Mutating a nanobody against a T9SS sorting domain protein

The target is a T9SS type A sorting domain-containing protein from Ignavibacteria bacterium.

Target sequence: MSIFPNPAKDLCVIRSTDGTEITSIQVYSSIGTLVLSQTPNGSEAQLDTSTLPAGVYHLSVIGPVIGHTSSRICVTP

Starting nanobody, numbered sequentially along the chain: QVQLQESGGGLVQAGGSLRLSCAASGRTFSVYAYGWFRQAPGKEREFVAAVTWRIGLTYYADSVKGRFTISRDNAKNTVFLQMNSLKPEDTAVYYCAGKDKNYDYNDEEYYDYWGKGTQVTVSS

The predicted pose of the binder on its target:
């Protein structure tokens, strides 16, 4: 699983490094508020983070092969 | 408070091209993304393409990838759908839509503003 760039300014790319499917992405603020979601159908998702306030976010990524993966991402101004 | 007006629909032979336009007016500064959806007679409305407004990130349904291109002109508050290599299966009413939130670009439930649609008919 690749998540880049991190920190992100306008764009964050989530890529399954072995090409397996990503079915759900959810991004939560530090206080647990959902701020972005996608239900992609492929091995890569691109997130427009340009309107998210600067801070640390919790990223949840789900796929049938990769299972449930979580990470922190930083968004810069 | 956002109004959307589609144009550019019509009749075209299979293999041909059409370009749809969607003019946005009103309080457009709140819009995160615009999209195109389509509905064929007797079928559910389905996602076609979307573009985020600030940075222009694009998304496509698998059935149109490589044939359709969504784009935007920020200065004119206009969204376009270039449709190439058209097939009879592309026949539908095409709707422009806009959304305030960055949730599930492919789910019509999260789109707040809708145009009235423009008919595209592809003959074989």
């Amino acid at each position: 699983m690749s998540i880049f760039p991190n920190p992100a300014k306008d764009l964050c790319v989530i890529r399954s490094t072995d090409g397996t499917e990503i079915t759900s992405i959810q991004v939560y603020s530090s206080i647990g508020t959902l701020v972005l979601s996608q239900t992609p159908n492929g091995s890569e998702a691109q997130l427009d983070t340009s309107t998210l306030p600067a801070g640390v976010y919790h990223l949840s990524v789900i796929g049938p092969v990769i299972g449930h993966t979580s990470s922190r991402i930083c968004v810069t101004p | 408070q956002v109004q959307l007006q589609e144009s550019g629909g019509g009749l075209v032979q299979a293999g041909g091209s059409l370009r749809l336009s969607c003019a946005a007016s009103g309080r457009t500064f709140s819009v995160y993304a615009y999209g195109w959806f389509r509905q064929a007679p007797g079928k559910e409305r389905e996602f076609v393409a979307a573009v985020t407004w600030r940075i222009g990130l694009t998304y496509y349904a698998d059935s149109v990838k490589g044939r359709f291109t969504i784009s935007r002109d920020n200065a004119k508050n206009t969204v376009f759908l270039q449709m190439n290599s058209l097939k009879p299966e592309d026949t539908a009413v095409y709707y422009c839509a806009g959304k305030d939130k960055n949730y599930d670009y492919n789910d019509e439930e999260y789109y707040d503003y809708w145009g009235k649609g423009t008919q595209v008919t592809v003959s074989s």

All structures and binding effects here are computed rather than measured, and they may be mistaken.

Were the binder to carry K101->N in CDR3, how would it fare relative to the starting design?

Prediction: Likely far better. Neither side chain keeps a steady contact with the target. Next door, binder N102 trades a hydrogen bond to the backbone of target D48 for one to target T51. That swap hardly explains so large a gain, which may instead reflect loop shape or the removal of a positive charge. This mutant becomes the working design.

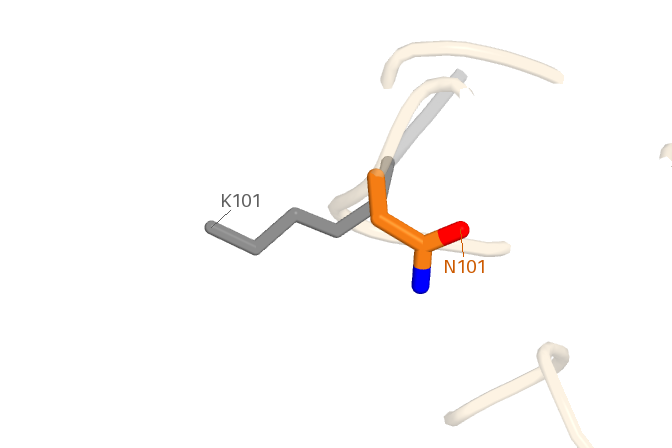
K101->N, with the old side chain gray and the new one orange; target residues, blue in these close-ups, are too distant to appear. Here and below, any dashes link polar atoms that lie close in one sampled model; the text counts only contacts that most of the models share.

Would the R54->L mutant, altered in CDR2, bind better or worse than the working design?

Prediction: Much worse. Binder R54 rests against S50, in a target loop, and hydrogen-bonds to its backbone. With leucine, no reliable binding pose emerges. This polar spot probably needs arginine's reach and hydrogen-bond donors, both of which leucine lacks.

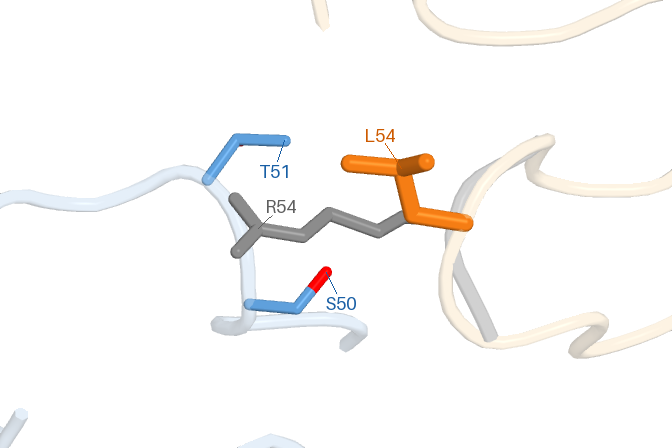
R54->L, overlaid on the earlier pose, near target S50 and T51.

Does a mutant with N102->T, D104->N and N106->L, all in CDR3, bind less or more avidly than the working design?

Prediction: Far less avidly. Binder N102 and D104 both pair backbone to backbone with target S37, running along a target strand, while binder N106 hydrogen-bonds to the backbone of target T39. The mutant cannot be placed on the target with confidence. This polar network may have been disrupted, but no single mutation can be blamed.

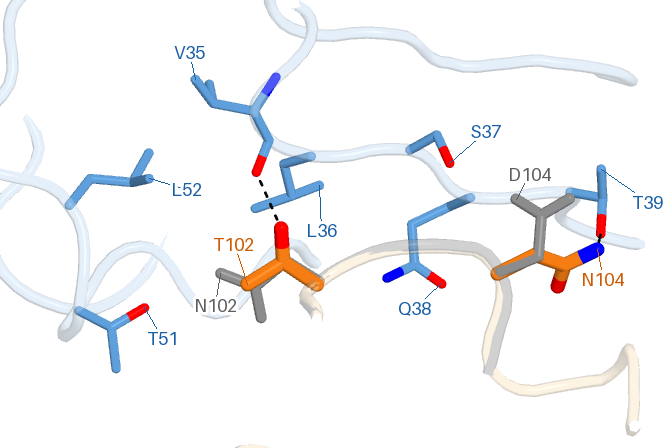
N102->T and D104->N beside target V35 to T39, T51 and L52.

How would the binder fare against the working design with D104->N alone?

Prediction: Likely better. Asparagine has aspartate's shape without its charge, and it keeps the hydrogen bonds to target S37 and the backbone of Q38. It gives up those to target T39, but binder N106 gains one there, and residue 104 now also nestles against target S37. The strand evidently accepts a neutral amide, though the contacts give no clear reason for a gain. D104->N joins the working design.

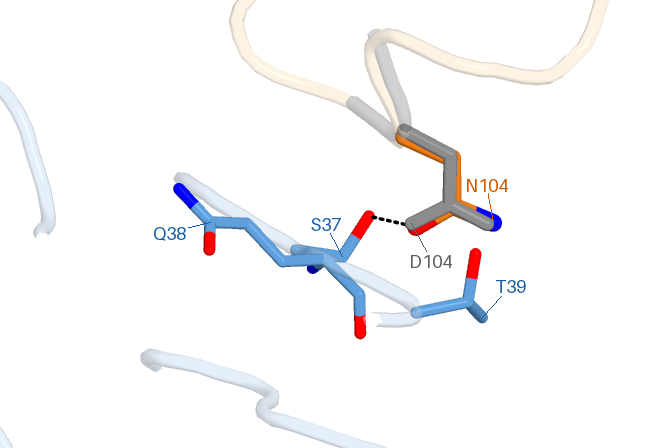
D104->N beside target S37, Q38 and T39.

Would a mutant combining Y32->H in CDR1, I55->H in CDR2 and Y103->S in CDR3 bind the target better or worse than the working design?

Prediction: Much worse. Binder Y32 lies against target D48 and T51, I55 against target D10 and D48, and Y103 across target L34, V35 and L36. The mutant settles into no dependable pose. Serine would leave that hydrophobic stretch largely uncovered, a plausible cause, but either histidine could also contribute.

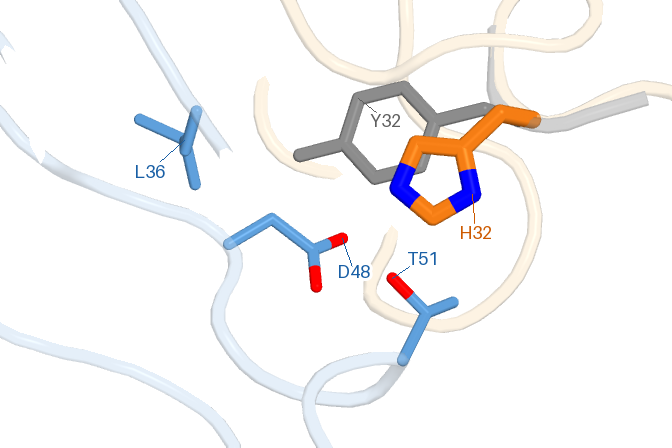
Y32->H, overlaid on the earlier pose, near target L36, D48 and T51.

With T52->W in CDR2, does the binder hold the target less or more avidly than the working design?

Prediction: Far less avidly. Binder T52 sits against target D48 and hydrogen-bonds to it, a natural role for a small hydroxyl beside a carboxylate. With tryptophan, the binding pose becomes uncertain. The large ring probably cannot fit here or reproduce that bond.

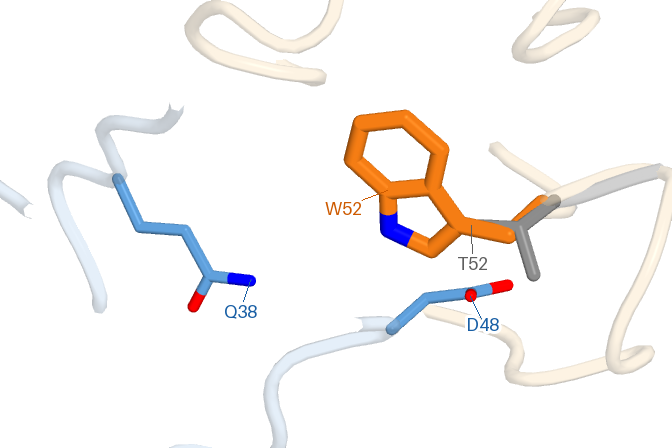
T52->W, overlaid on the earlier pose, near target Q38 and D48.

Were the binder to carry Y32->I, L57->I and Y105->L, one in each CDR, how would it compare with the working design?

Prediction: Likely worse. Binder I32 only grazes target T51 and loses tyrosine's contacts with D48. Binder I57 still meets target L11 and Q46 but no longer L47 or D48, and binder L105 loses tyrosine's hold on target Q38. Binder R54 picks up contact with target T51. Thinner packing at the three sites probably accounts for the decline, in unknown shares.

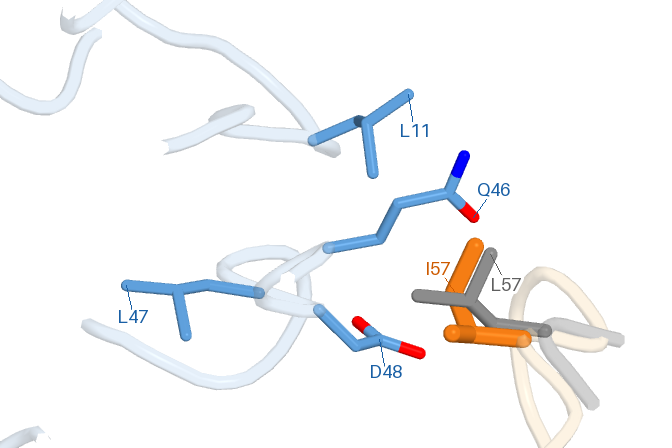
L57->I beside target L11, Q46, L47 and D48.

Would the N102->V mutant, altered in CDR3, bind better or worse than the working design?

Prediction: Much worse. Binder N102 hydrogen-bonds to target T51 and the backbone of V35, pairs with the backbone of S37, and leans on L36. Valine keeps only the L36 contact, and binder N104 also loses a hydrogen bond to target S37. The asparagine amide seems to hold the loop in register with the target strand, which a branched, nonpolar side chain cannot do.

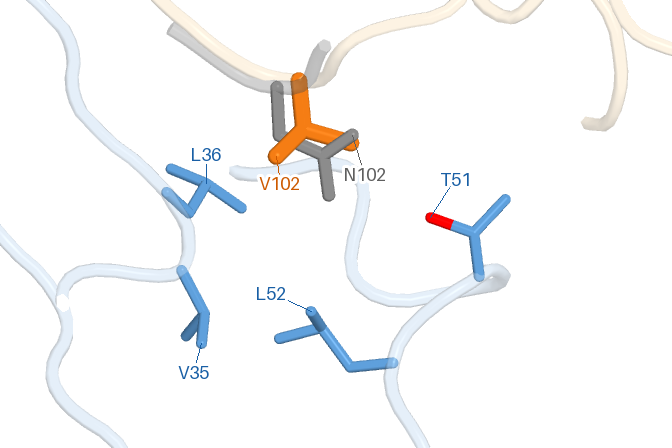
N102->V beside target V35, L36, T51 and L52.

Does Y59->L in CDR2 leave the binder less or more avid than the working design?

Prediction: Far less avid. Binder Y59 bridges two target strands, hydrogen-bonding to Q38 and to the backbone of Q46. Leucine, shorter and without a hydroxyl, makes no lasting contact. Binder Y32 also loses its bond to the backbone of target D48, and binder Y105 its packing on target Q38. New contacts from binder R54 and I55, to target T51 and L11 respectively, apparently cannot compensate.

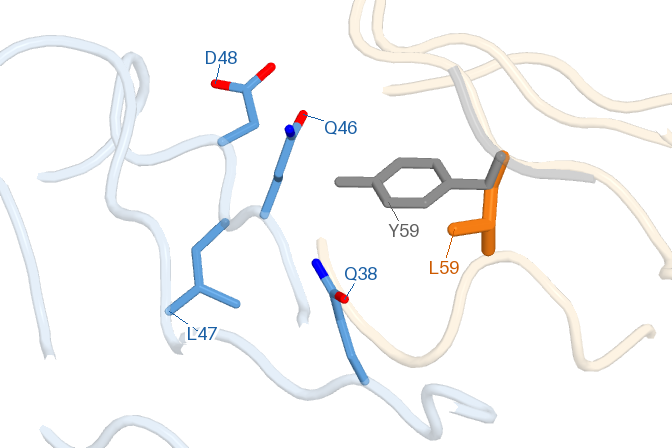
Y59->L beside target Q38, Q46, L47 and D48.

How would a binder carrying Y103->W in CDR3 fare relative to the working design?

Prediction: Likely far worse. Binder Y103 covers target L34, V35 and L36 and hydrogen-bonds to the backbone of L34. Tryptophan might seem suited to such a greasy patch, yet it yields no trustworthy pose. The site probably depends on tyrosine's particular size and hydroxyl, so aromatic character alone is not enough.

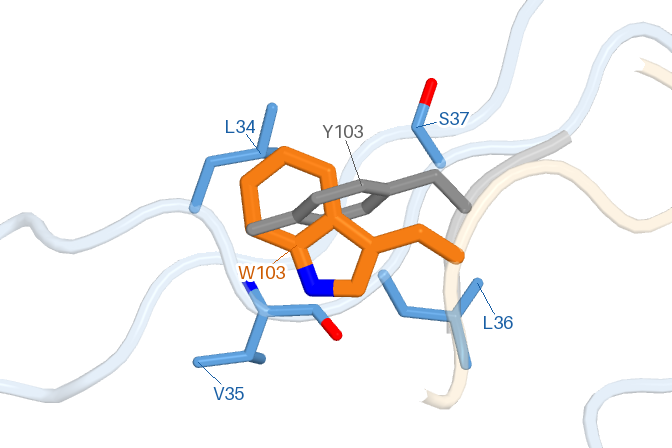
Y103->W beside target L34, V35, L36 and S37.

Would the D107->E mutant, altered in CDR3, bind the target better or worse than the working design?

Prediction: Neither; about the same. Binder D107 has no stable contact with the target, whereas the longer glutamate reaches target T39 and hydrogen-bonds to it. A bond at the edge of an interface competes with water, which may be why it adds so little. The mutation is not kept.

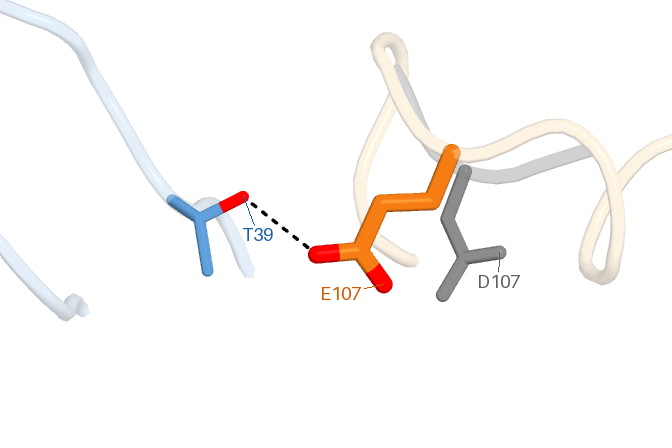
D107->E beside target T39.

With L57->I alone in CDR2, does the binder attach less or more avidly than the working design?

Prediction: About equally avidly. Binder L57 lies on target L11, Q46, L47 and D48. Isoleucine retains L11 and D48, and a similarly sized hydrophobic group appears to suffice. The earlier decline with three mutations therefore probably involved Y32->I, Y105->L or both. The working design keeps leucine.

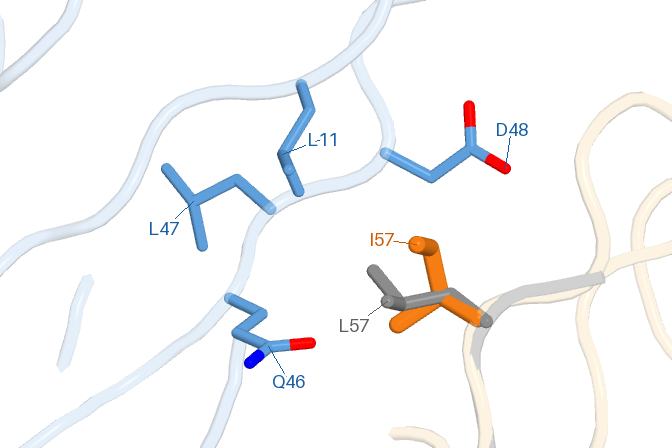
L57->I beside target L11, Q46, L47 and D48.

Were the binder to carry Y59->K in CDR2, how would it fare relative to the working design?

Prediction: Likely far worse. Lysine is long and can donate hydrogen bonds, but it only brushes target Q38 and replaces neither of tyrosine's bonds, to Q38 and the Q46 backbone. Binder D62 also loses a hydrogen bond to target N41. Together with the leucine result, this suggests that the site needs a hydroxyl held in place by a rigid ring.

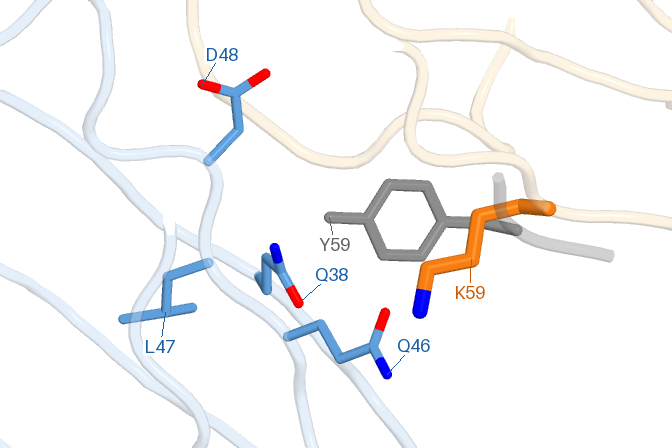
Y59->K beside target Q38, Q46, L47 and D48.

Would a mutant with T52->G and R54->S in CDR2 and N104->L in CDR3 bind better or worse than the working design?

Prediction: Much worse. Binder T52 hydrogen-bonds to target D48, R54 to the backbone of target S50, and N104 to target S37 and the Q38 backbone. No convincing pose remains after the changes. Glycine has no side chain, serine is short and leucine is nonpolar, so each could remove an anchor, but their effects cannot be separated.

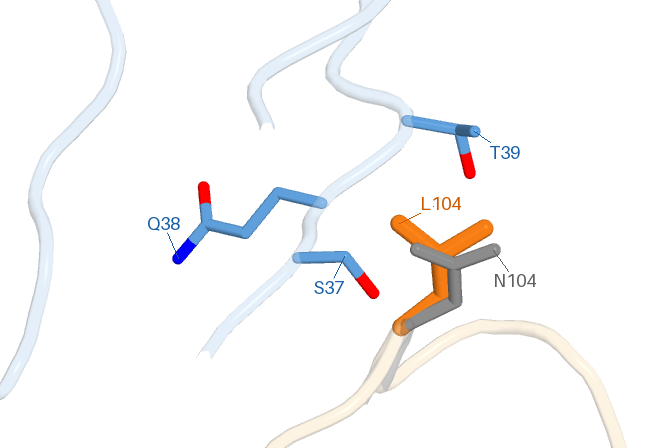
N104->L, overlaid on the earlier pose, near target S37, Q38 and T39.

Does a mutant with Y32->F in CDR1 and D100->T and N104->D in CDR3 bind less or more avidly than the working design?

Prediction: More avidly. Binder F32 still lies against target D48 and T51 but drops the bond to the D48 backbone, which binder N102 now reaches instead of target T51. Binder D104 regains a bond to target T39 as binder N106 loses one, and binder L57 slips off target L47. Residue 100 makes no steady contact before or after. These exchanges neither explain the gain nor single out a mutation. All three enter the working design.

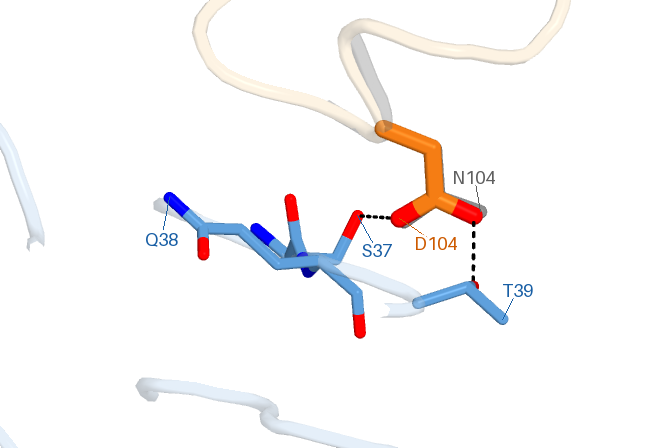
N104->D beside target S37, Q38 and T39.

How would D104->N fare in this setting, relative to the working design?

Prediction: Likely on par. Asparagine keeps the contacts with target S37 and Q38, and a hydrogen bond to target T39 again passes from binder residue 104 to N106. Its earlier advantage thus seems to depend on context, and the preceding gain probably came from Y32->F, D100->T or both. The working design keeps aspartate.

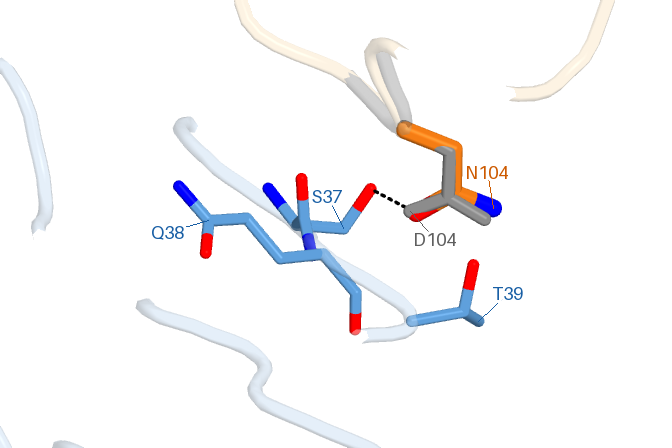
D104->N beside target S37, Q38 and T39.

The best design overall carries Y32->F, D100->T and K101->N, with position 104 back at its original aspartate. Its modelled interface is confident, and it is predicted to bind far better than the starting design.

Final sequence: QVQLQESGGGLVQAGGSLRLSCAASGRTFSVFAYGWFRQAPGKEREFVAAVTWRIGLTYYADSVKGRFTISRDNAKNTVFLQMNSLKPEDTAVYYCAGKTNNYDYNDEEYYDYWGKGTQVTVSS

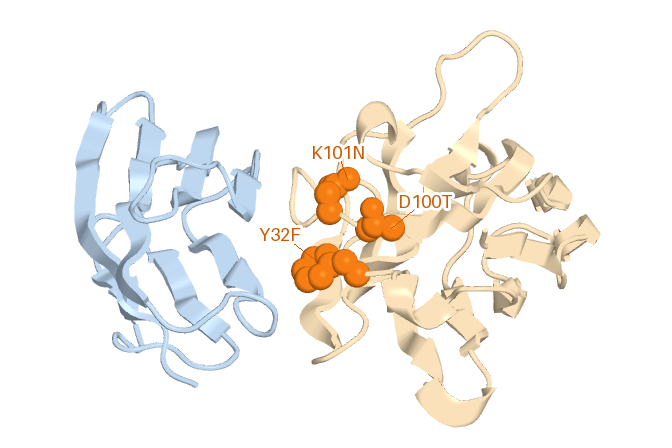
The final complex, with the target pale blue, the binder pale orange and side chains that differ from the start as orange spheres.

For this target, the predictions favor a CDR3 that pairs with the strand around target S37. That calls for asparagine at binder position 102, aspartate or asparagine at 104, and tyrosine at 103 to cover target L34 to L36. In CDR2 they favor a small hydroxyl at 52 for target D48, arginine at 54 for the target S50 backbone, leucine or isoleucine at 57 against target L11, and tyrosine at 59 to link target Q38 and Q46. Aromatic rings at binder 32 and 105 look worth keeping, though these positions were changed only in combinations.

The predictions argue against enlarging binder 52 or 103 to tryptophan, placing aliphatic side chains at 54, 59 or 102, or using lysine at 59. They favor preserving those anchors and tuning the residues around them: the largest predicted gain comes from asparagine in place of lysine at 101, which has no steady contact with the target.